The target was the pyridoxamine 5'-phosphate oxidase N-terminal domain-containing protein from a Chloroflexota bacterium.

Target sequence: MGEGRGLVHARLSPKEKRYLDRVRVCRIGTADRRGRPHVAPLCHAFDARSRTAYVATDGRTARNLRRRRTATLECDDYFEDWGRLRGIVAEVRARIVRRGPELDRAVQLLKKKFKQYRDYEFDDAIALRIKRVTSWGL

Starting nanobody (VHH), numbered sequentially: EVQLVESGGGVVQPGGSLRLSCAASGFEDNDYPLAWYRQAAGIERELIASITSRGRTSYVDSVKGRFTISRDNSENTMYLQMNSLRAEDTGLYYCARPNLAGLPYAYWGQGTLVTVSS

Co-folded model of the target and the binder:
Amino acid sequence: MGEGRGLVHARLSPKEKRYLDRVRVCRIGTADRRGRPHVAPLCHAFDARSRTAYVATDGRTARNLRRRRTATLECDDYFEDWGRLRGIVAEVRARIVRRGPELDRAVQLLKKKFKQYRDYEFDDAIALRIKRVTSWGL
Amino acid sequence: EVQLVESGGGVVQPGGSLRLSCAASGFEDNDYPLAWYRQAAGIERELIASITSRGRTSYVDSVKGRFTISRDNSENTMYLQMNSLRAEDTGLYYCARPNLAGLPYAYWGQGTLVTVSS
């Protein structure tokens, strides 16, 4: 695995940045305070400059991330020709984003990527700062 | 098991009022938005009002000033107060928990019928 050194941020390649920007639905793995896992689909908007994936808050994923901020984001595409398989696994650190310029930007990015958010209000969002990644087939 | 159950639909004269309720059960907390959709005959289901867990609301123009969405998190219930009803408000009204985290689905109730006729 092409993990970064130590616990500092890994540099994302241009291909990894483009993939995170393009991919529509990923999965996020979180854990509760006892370590019990939870996996859910996730729609994110990626800000390449801050290396942050923004998501709406929802249910168990958000509850877990308020207590344990480390999570894993997995995105992939399936093809029957396995030589074309591609994806990314990212270790992320979550932060709750409340009212203010960062929330406004997160909502703007989400509404730009997904028309389905257009007519909704957001109380907050989750910022998933990407720490380390492993990618294949990009 | 997650359930959304609407109630309060019925037949009302133009200018009248109705109050719809949506009982939500099976969710682990109240940290999610809720919404009302409606579907008139031959028309796709449309969002008409939404409310965040902290009470921030949004309305489509056709219902602003006439409809009020609210929620009581202690009772896990959402309401839609509909005043000054018009014939064009006739339709099937759905309670929904929209997919803001990006799941390809939302949770839906079965709908409650509102008929506005003279």
């Amino acid at each position: 695995m092409g993990e970064g050194r130590g616990l500092v941020h890994a540099r994302l390649s241009p291909k990894e940045k483009r993939y995170l920007d393009r991919v529509r639905v990923c999965r996020i793995g979180t854990a509760d305070r006892r370590g019990r896992p939870h996996v859910a689909p996730l729609c994110h908007a990626f800000d390449a400059r801050s290396r942050t994936a923004y998501v709406a808050t929802d249910g168990r994923t958000a509850r877990n991330l308020r207590r344990r901020r480390t999570a894993t984001l997995e995105c992939d595409d399936y093809f029957e020709d396995w030589g074309r398989l591609r994806g990314i696994v990212a270790e992320v650190r979550a932060r709750i984003v409340r009212r203010g310029p960062e929330l406004d930007r997160a909502v703007q990015l989400l509404k730009k990527k997904f028309k389905q958010y257009r007519d909704y209000e957001f109380d907050d969002a989750i910022a998933l700062r990407i720490k380390r990644v492993t990618s294949w087939g990009l | 098991e997650v359930q959304l159950v609407e109630s309060g639909g019925g037949v009302v004269q133009p200018g009248g009022s109705l109050r719809l309720s949506c009982a939500a059960s099976g969710f682990e907390d109240n940290d999610y938005p809720l919404a009302w959709y409606r579907q008139a005959a031959g028309i796709e289901r449309e969002l008409i009002a939404s409310i965040t867990s902290r009470g921030r609301t949004s309305y489509v123009d056709s219902v602003k000033g006439r409809f009020t969405i609210s929620r009581d998190n202690s009772e896990n219930t959402m309401y839609l107060q509909m005043n000054s009803l018009r014939a064009e408000d006739t339709g099937l009204y759905y309670c929904a928990r929209p997919n803001l985290a990006g799941l390809p689905y939302a949770y839906w109730g079965q709908g409650t019928l509102v008929t506005v006729s003279s």

All structures and binding effects described here were predicted computationally, and none was measured.

## Candidate 1

The first candidate combined D29E, D31Y, P98W and A101W. In the starting binder, the initial baseline, Asp29 and Asp31 formed salt bridges with target Arg63 and Arg66, Pro98 lay against target Tyr120, and Ala101 shared a backbone hydrogen bond with target Cys43. When these substitutions were introduced, predicted binding declined. No reliable pose emerged, so the cause could not be traced.

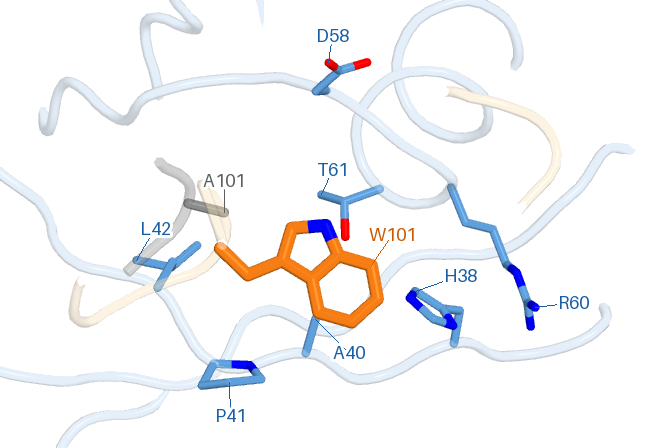
A101W near target Pro41, Leu42 and Asp58, with the old side chain gray, the new one orange and target residues blue. These views use one predicted model apiece and draw its polar contacts as dashes; the text counts only contacts that most of the models share.

## Candidate 2

T52H, R97K, P98L and L100Y came next. Binder Thr52 had contacted target Glu121 and Asp123, Arg97 had paired with target Asp58, and Pro98 and Leu100 had both met target Tyr120. The predicted interface was worse than the baseline's. The binder could not be placed confidently, although crowding around target Tyr120 was one possible explanation.

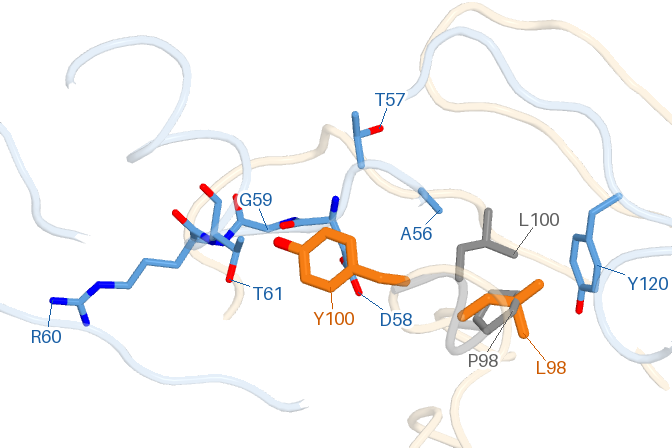
L100Y and P98L laid onto the baseline pose, near target Thr57, Asp58 and Tyr120.

## Candidate 3

S53T, S58F, R97I and A101R altered binder residues that had, respectively, hydrogen-bonded to target Asp123, grazed target Asp119 and Glu121, paired with target Asp58, and bonded to the target Cys43 backbone. Modelled binding was far weaker than the baseline's. Without a dependable pose, no single substitution could be blamed.

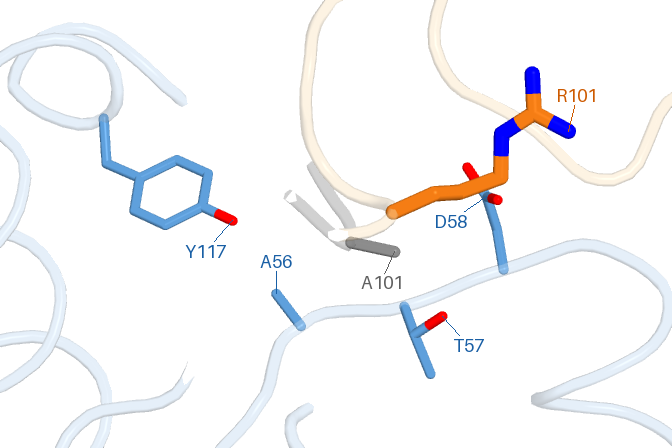
A101R near target Thr57, Asp58 and Tyr117.

## Candidate 4

S50I replaced a CDR2 serine resting against target Tyr120. With this substitution, predicted binding improved, and the candidate became the baseline. Binder Ile50 still met the ring, while Tyr37 lost its hydrogen bond to it. Binder Thr52 gained contact with target Phe122, and Leu100 with target Thr57 and Asp58. The larger nonpolar side chain probably covered the aromatic ring better.

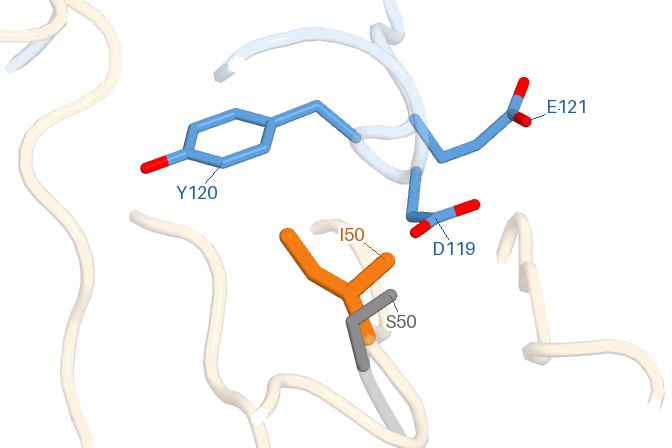
S50I beside target Asp119, Tyr120 and Glu121.

## Candidate 5

The reversion I50S, beside target Tyr120, was joined by T57A and L103I. Binder Thr57 had grazed target Glu121, and Leu103 had covered target Val25, Pro41, Leu42 and Cys43. The computed interface was poorer than the baseline's. Binder Ser50 hydrogen-bonded to the target Asp119 backbone and Tyr37 regained its bond, but Ile103 reached only target Val25 and Cys43. The polar gains apparently did not repay the lost packing.

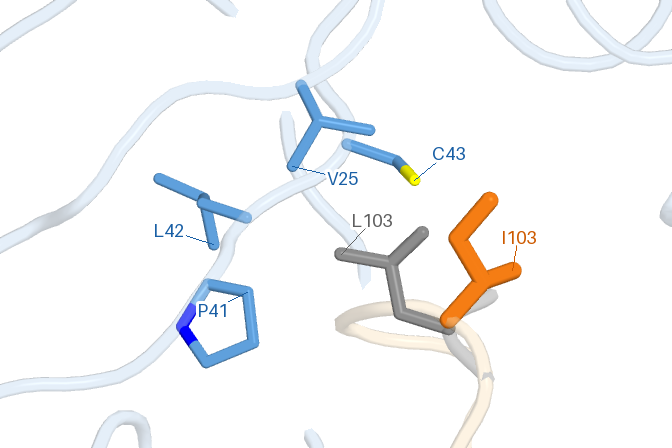
L103I beside target Val25, Pro41, Leu42 and Cys43.

## Candidate 6

This candidate carried D29Y, A101R and L103H. Binder Asp29 had paired with target Arg63, while Ala101 and Leu103 had engaged the patch around target Leu42 and Cys43. Binding was predicted to be weaker than the baseline's. Binder Arg101 took over the salt bridge to target Asp58 from Arg97, Tyr29 and His103 found no stable partners, and the CDR1 salt bridges disappeared. Polar side chains probably suited the largely nonpolar patch poorly.

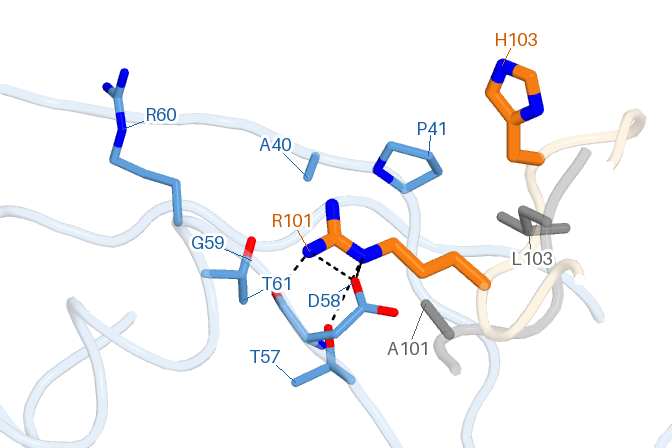
A101R and L103H near target Pro41, Thr57 and Asp58.

## Candidate 7

Y32N, S53G and G102K spanned all three CDRs. Binder Tyr32 had brushed target Asp58, while Ser53 and the Gly102 backbone had hydrogen-bonded to target Asp123 and Tyr117, respectively. When these changes entered the baseline, predicted binding fell sharply. Binder Asn32 bonded to target Asp58 and Lys102 met target Pro41, but Gly53 lacked the serine's bond and Leu100 lost packing against target Thr57 and Asp58. Both CDR2 and CDR3 may have been unsettled.

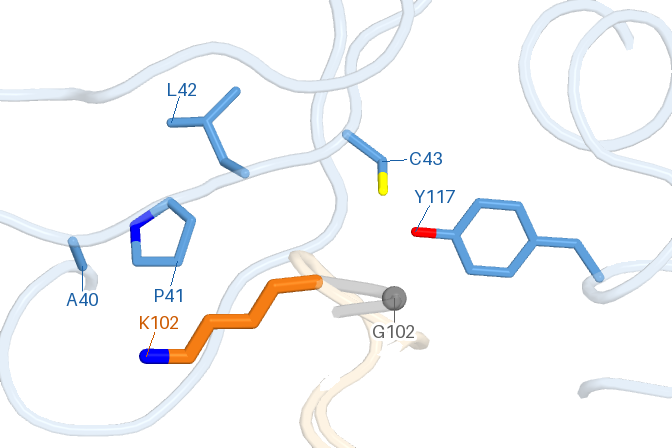
G102K near target Pro41, Cys43 and Tyr117.

## Candidate 8

P33G, A101I and L103I changed a binder proline that skimmed target Asp58 and two CDR3 residues lying against target Leu42 and Cys43. The modelled interface was worse than the baseline's. Binder Ile101 touched target Pro41 and Leu42 but lost the alanine's backbone bonds, and Ile103 made no lasting contact. Branching close to the backbone may have displaced the loop.

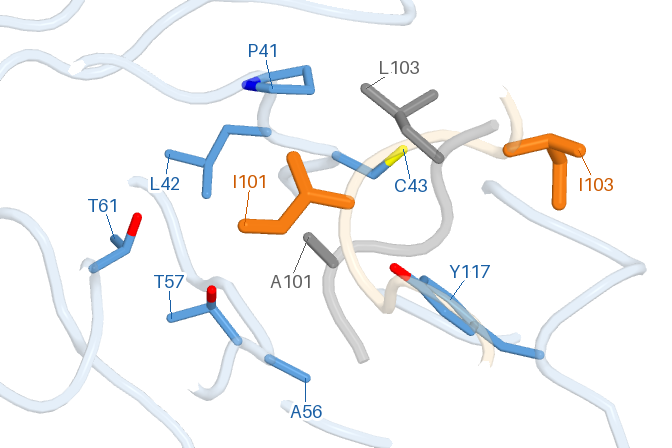
A101I and L103I near target Pro41, Leu42 and Cys43.

## Candidate 9

S53A, T57N and L103P were tested together. Binder Ser53 had bonded to target Asp123, Thr57 had grazed target Glu121, and Leu103 had covered target Val25 and Pro41 through Cys43. Predicted binding was stronger than the baseline's, and all three were carried forward. Binder Ala53 and Asn57 made only marginal contacts, Pro103 kept target Val25 and Pro41, and Ala101 lost its bond to target Tyr117. These contacts did not explain the gain, though proline may have usefully stiffened CDR3.

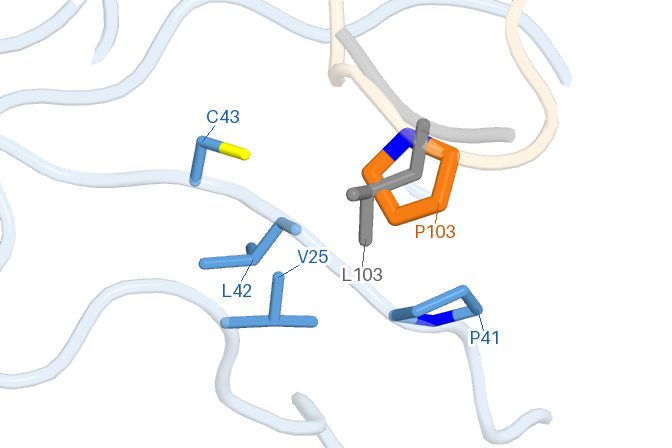
L103P beside target Val25, Pro41, Leu42 and Cys43.

## Candidate 10

The next set was D29F, S58A, G102L and P104S. Binder Asp29 had paired with target Arg63, whereas Ser58 and Gly102 had made only glancing contacts and Pro104 no steady one. On their introduction, computed binding improved, giving a new baseline.

Binder Leu102 now covered target Val25 and Pro41, while Pro103 lay against target Gln116, Tyr117 and Tyr120. Framework Leu47 and Val60 gained contacts with target Tyr120 and Asp119, respectively. The other three new residues made little or no contact, and the salt bridges to target Arg63, Arg66 and Asp58 were lost. Broader packing plausibly outweighed that loss, although G102L was never tested alone.

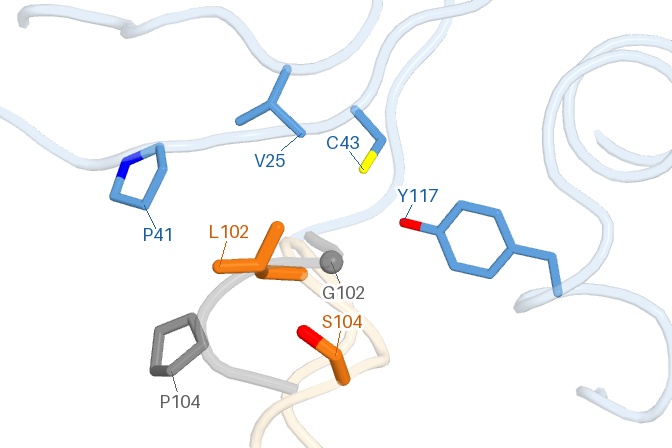
G102L and P104S with target Val25, Pro41 and Tyr117.

## Candidate 11

N57T, near target Glu121, accompanied L100F and A101L. Binder Leu100 had nestled among target Ala56, Thr57, Asp58 and Tyr120, and Ala101 against target Leu42 and Thr57. The predicted interface was far worse than the baseline's. Binder Leu101 preserved the alanine's contacts, but Phe100 lost target Thr57 and Asp58, and Pro103 left target Tyr120. The site seemed too tight for the combined bulk.

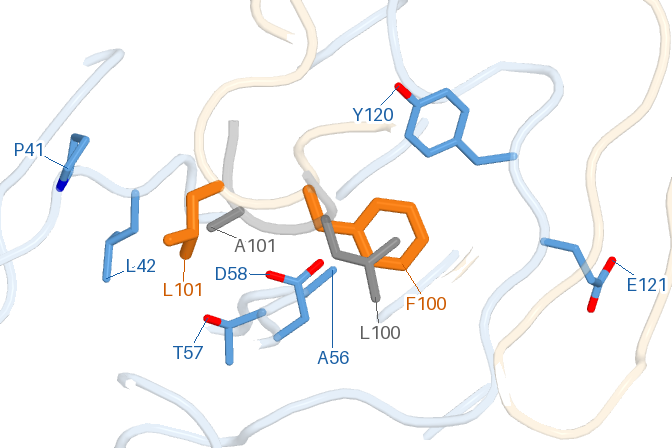
L100F and A101L among target Leu42, Ala56, Asp58 and Tyr120.

## Candidate 12

A101I alone replaced the alanine that touched target Leu42 and Thr57 and bonded to the target Cys43 backbone. Modelled binding was much weaker than the baseline's. Binder Ile101 met target Pro41 and Leu42 without that bond, while Leu100 lost target Asp58 and Leu102 lost target Val25. A larger side chain here apparently dislodged its neighbours.

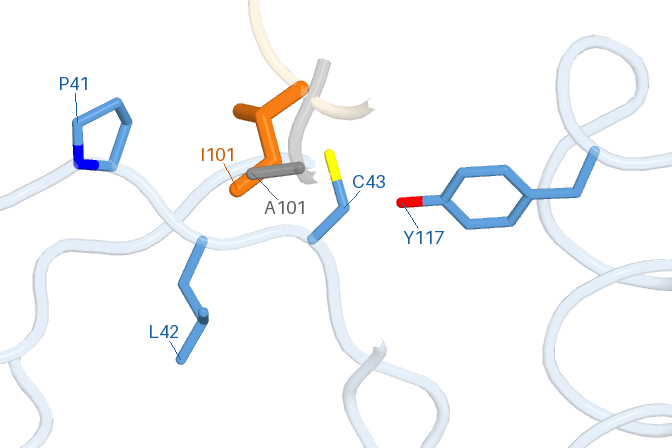
A101I near target Pro41, Leu42 and Cys43, with the old binder laid onto the new pose.

## Candidate 13

A101F put an aromatic ring at the same position, beside target Leu42 and Thr57. When it was introduced, predicted binding dropped steeply. Binder Phe101 spread across target Val25 and Pro41 through Cys43 but lost the backbone bond, and Leu100 and Leu102 again shed contacts. This too suggested that the loop seated best with a small residue here.

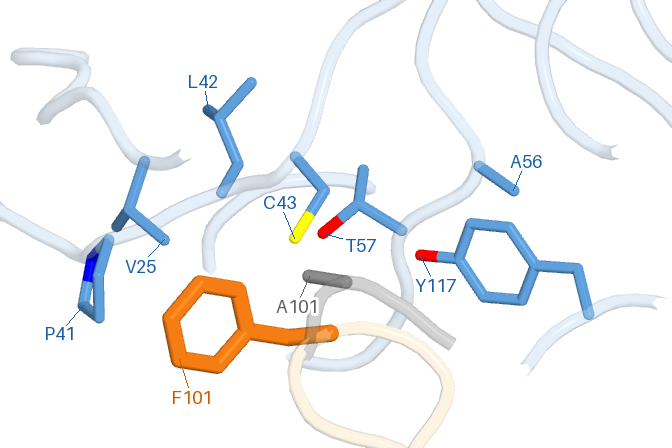
A101F among target Val25, Pro41, Leu42 and Cys43.

## Candidate 14

This candidate combined R56F, N99Q and P103L. Binder Arg56 had paired with target Glu121 and bonded to the target Phe122 backbone, Asn99 had brushed target Asp58 and Tyr120, and Pro103 had met target Gln116, Tyr117 and Tyr120. The computed interface was far poorer than the baseline's. Binder Phe56 kept packing but neither polar interaction, Leu103 shifted to target Pro41, and Gln99 gained a backbone bond to target Tyr120. Removing a positive charge beside the acidic target loop probably contributed.

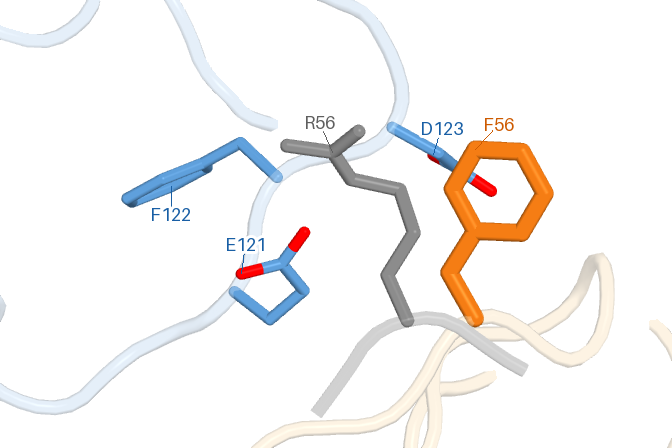
R56F beside target Glu121, Phe122 and Asp123.

## Candidate 15

A53S, L102G, P103L and S104P restored four starting residues. Binder Ala53 had bonded through its backbone to target Asp123, Leu102 and Pro103 had covered the patches around target Pro41 and Tyr117, and Ser104 had lacked a steady partner. Expected binding was weaker than the baseline's. Binder Ser53 and Gly102 made hydrogen bonds, while Leu103 took over target Val25 and Pro41. One leucine apparently could not replace packing on both patches.

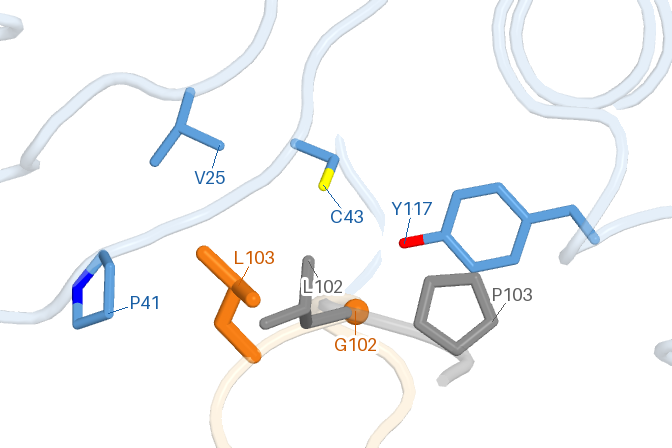
P103L and L102G near target Val25, Pro41 and Tyr117, with the old binder laid onto the new pose.

## Candidate 16

P33I, N57A, N99I and P103L altered three peripheral binder residues and the proline contacting target Gln116, Tyr117 and Tyr120. With these substitutions, predicted binding declined. Binder Ile33 reached target Tyr120, and Leu103 retained the proline's packing, but backbone bonds from binder positions 100 and 103 to target Asp58 and Tyr120 vanished. Loop geometry may therefore have mattered alongside packing.

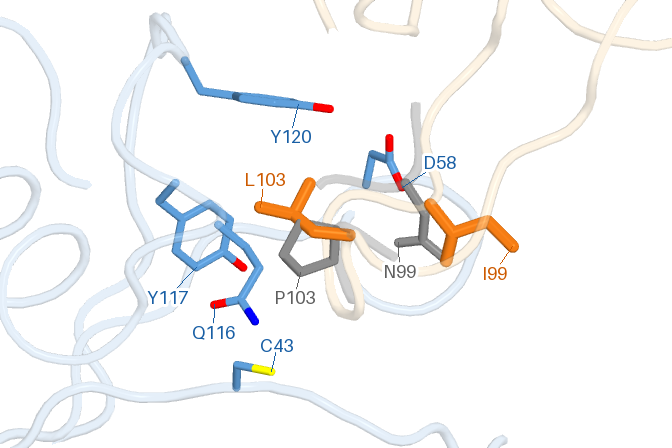
P103L and N99I near target Asp58, Gln116, Tyr117 and Tyr120.

## Candidate 17

T52V, R56A and N99R changed two CDR2 residues engaging target Glu121 through Asp123, plus the asparagine grazing target Asp58 and Tyr120. The predicted interface was much worse than the baseline's. No trustworthy pose was obtained, but valine and alanine cannot make side-chain hydrogen bonds, which may have loosened the hold on the acidic loop.

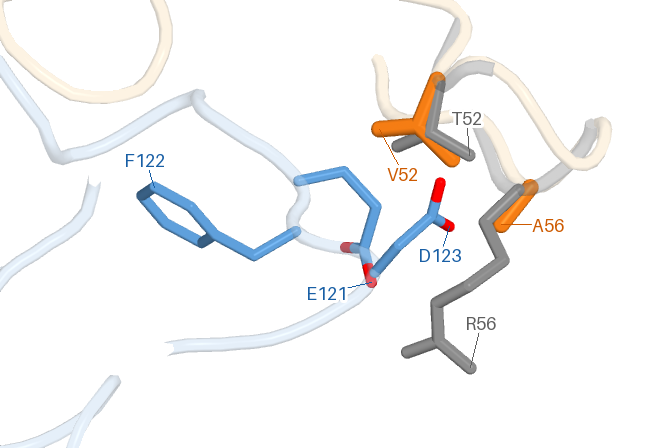
R56A and T52V laid onto the baseline pose, beside target Glu121, Phe122 and Asp123.

## Candidate 18

R56K exchanged the arginine that paired with target Glu121 and contacted target Phe122 and Asp123. Modelled binding was on par with that of the baseline, which was retained. Binder Lys56 kept the bond to the target Phe122 backbone and lay against Glu121 without a salt bridge. A long, positively charged hydrogen-bond donor therefore seemed sufficient.

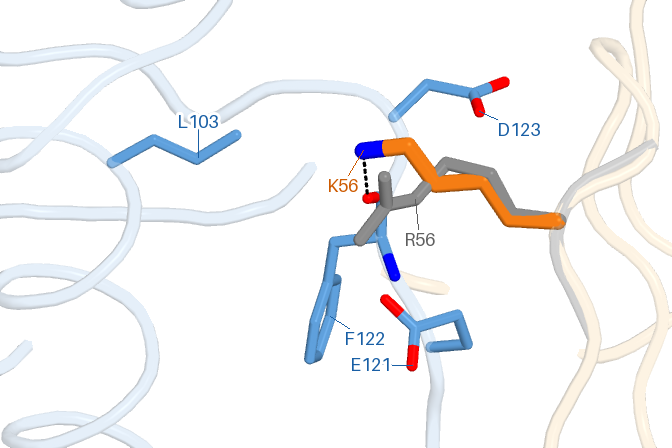
R56K beside target Glu121, Phe122 and Asp123.

## The final design and the target's preferences

Candidate 10 was the best overall, carrying D29F, S50I, S53A, T57N, S58A, G102L, L103P and P104S. Its interface was modelled with confidence, and its predicted binding was far better than the starting nanobody's.

Final sequence: EVQLVESGGGVVQPGGSLRLSCAASGFEFNDYPLAWYRQAAGIERELIAIITARGRNAYVDSVKGRFTISRDNSENTMYLQMNSLRAEDTGLYYCARPNLALPSYAYWGQGTLVTVSS

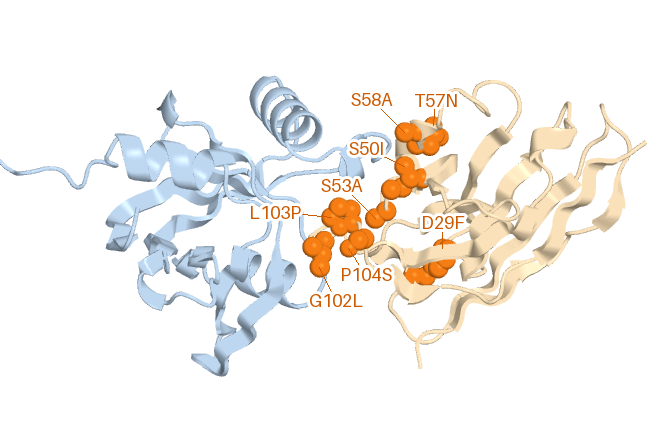
The final complex, with the target pale blue, the binder pale orange and side chains that differ from the start as orange spheres.

The predictions favored a binder that surrounded target Tyr120 with nonpolar side chains: Leu47, Ile50, Pro98, Leu100 and Pro103. Of these, only Ile50 had its benefit isolated. In CDR3, they favored leucine at 100, a small alanine at 101 bonded to the target Cys43 backbone, leucine at 102 over target Val25 and Pro41, and proline at 103. The acidic target loop from Glu121 to Asp123 was matched by hydrogen-bond donors, namely binder Thr52, the backbone at 53 and 54, and arginine or lysine at 56.

The predictions most clearly disfavored enlarging binder Ala101. Aromatic residues at 100, uncharged residues at 56 and a return to leucine at 103 also fared poorly, though only ever tested alongside other changes. The CDR1 salt bridges, by contrast, appeared dispensable when packing improved elsewhere.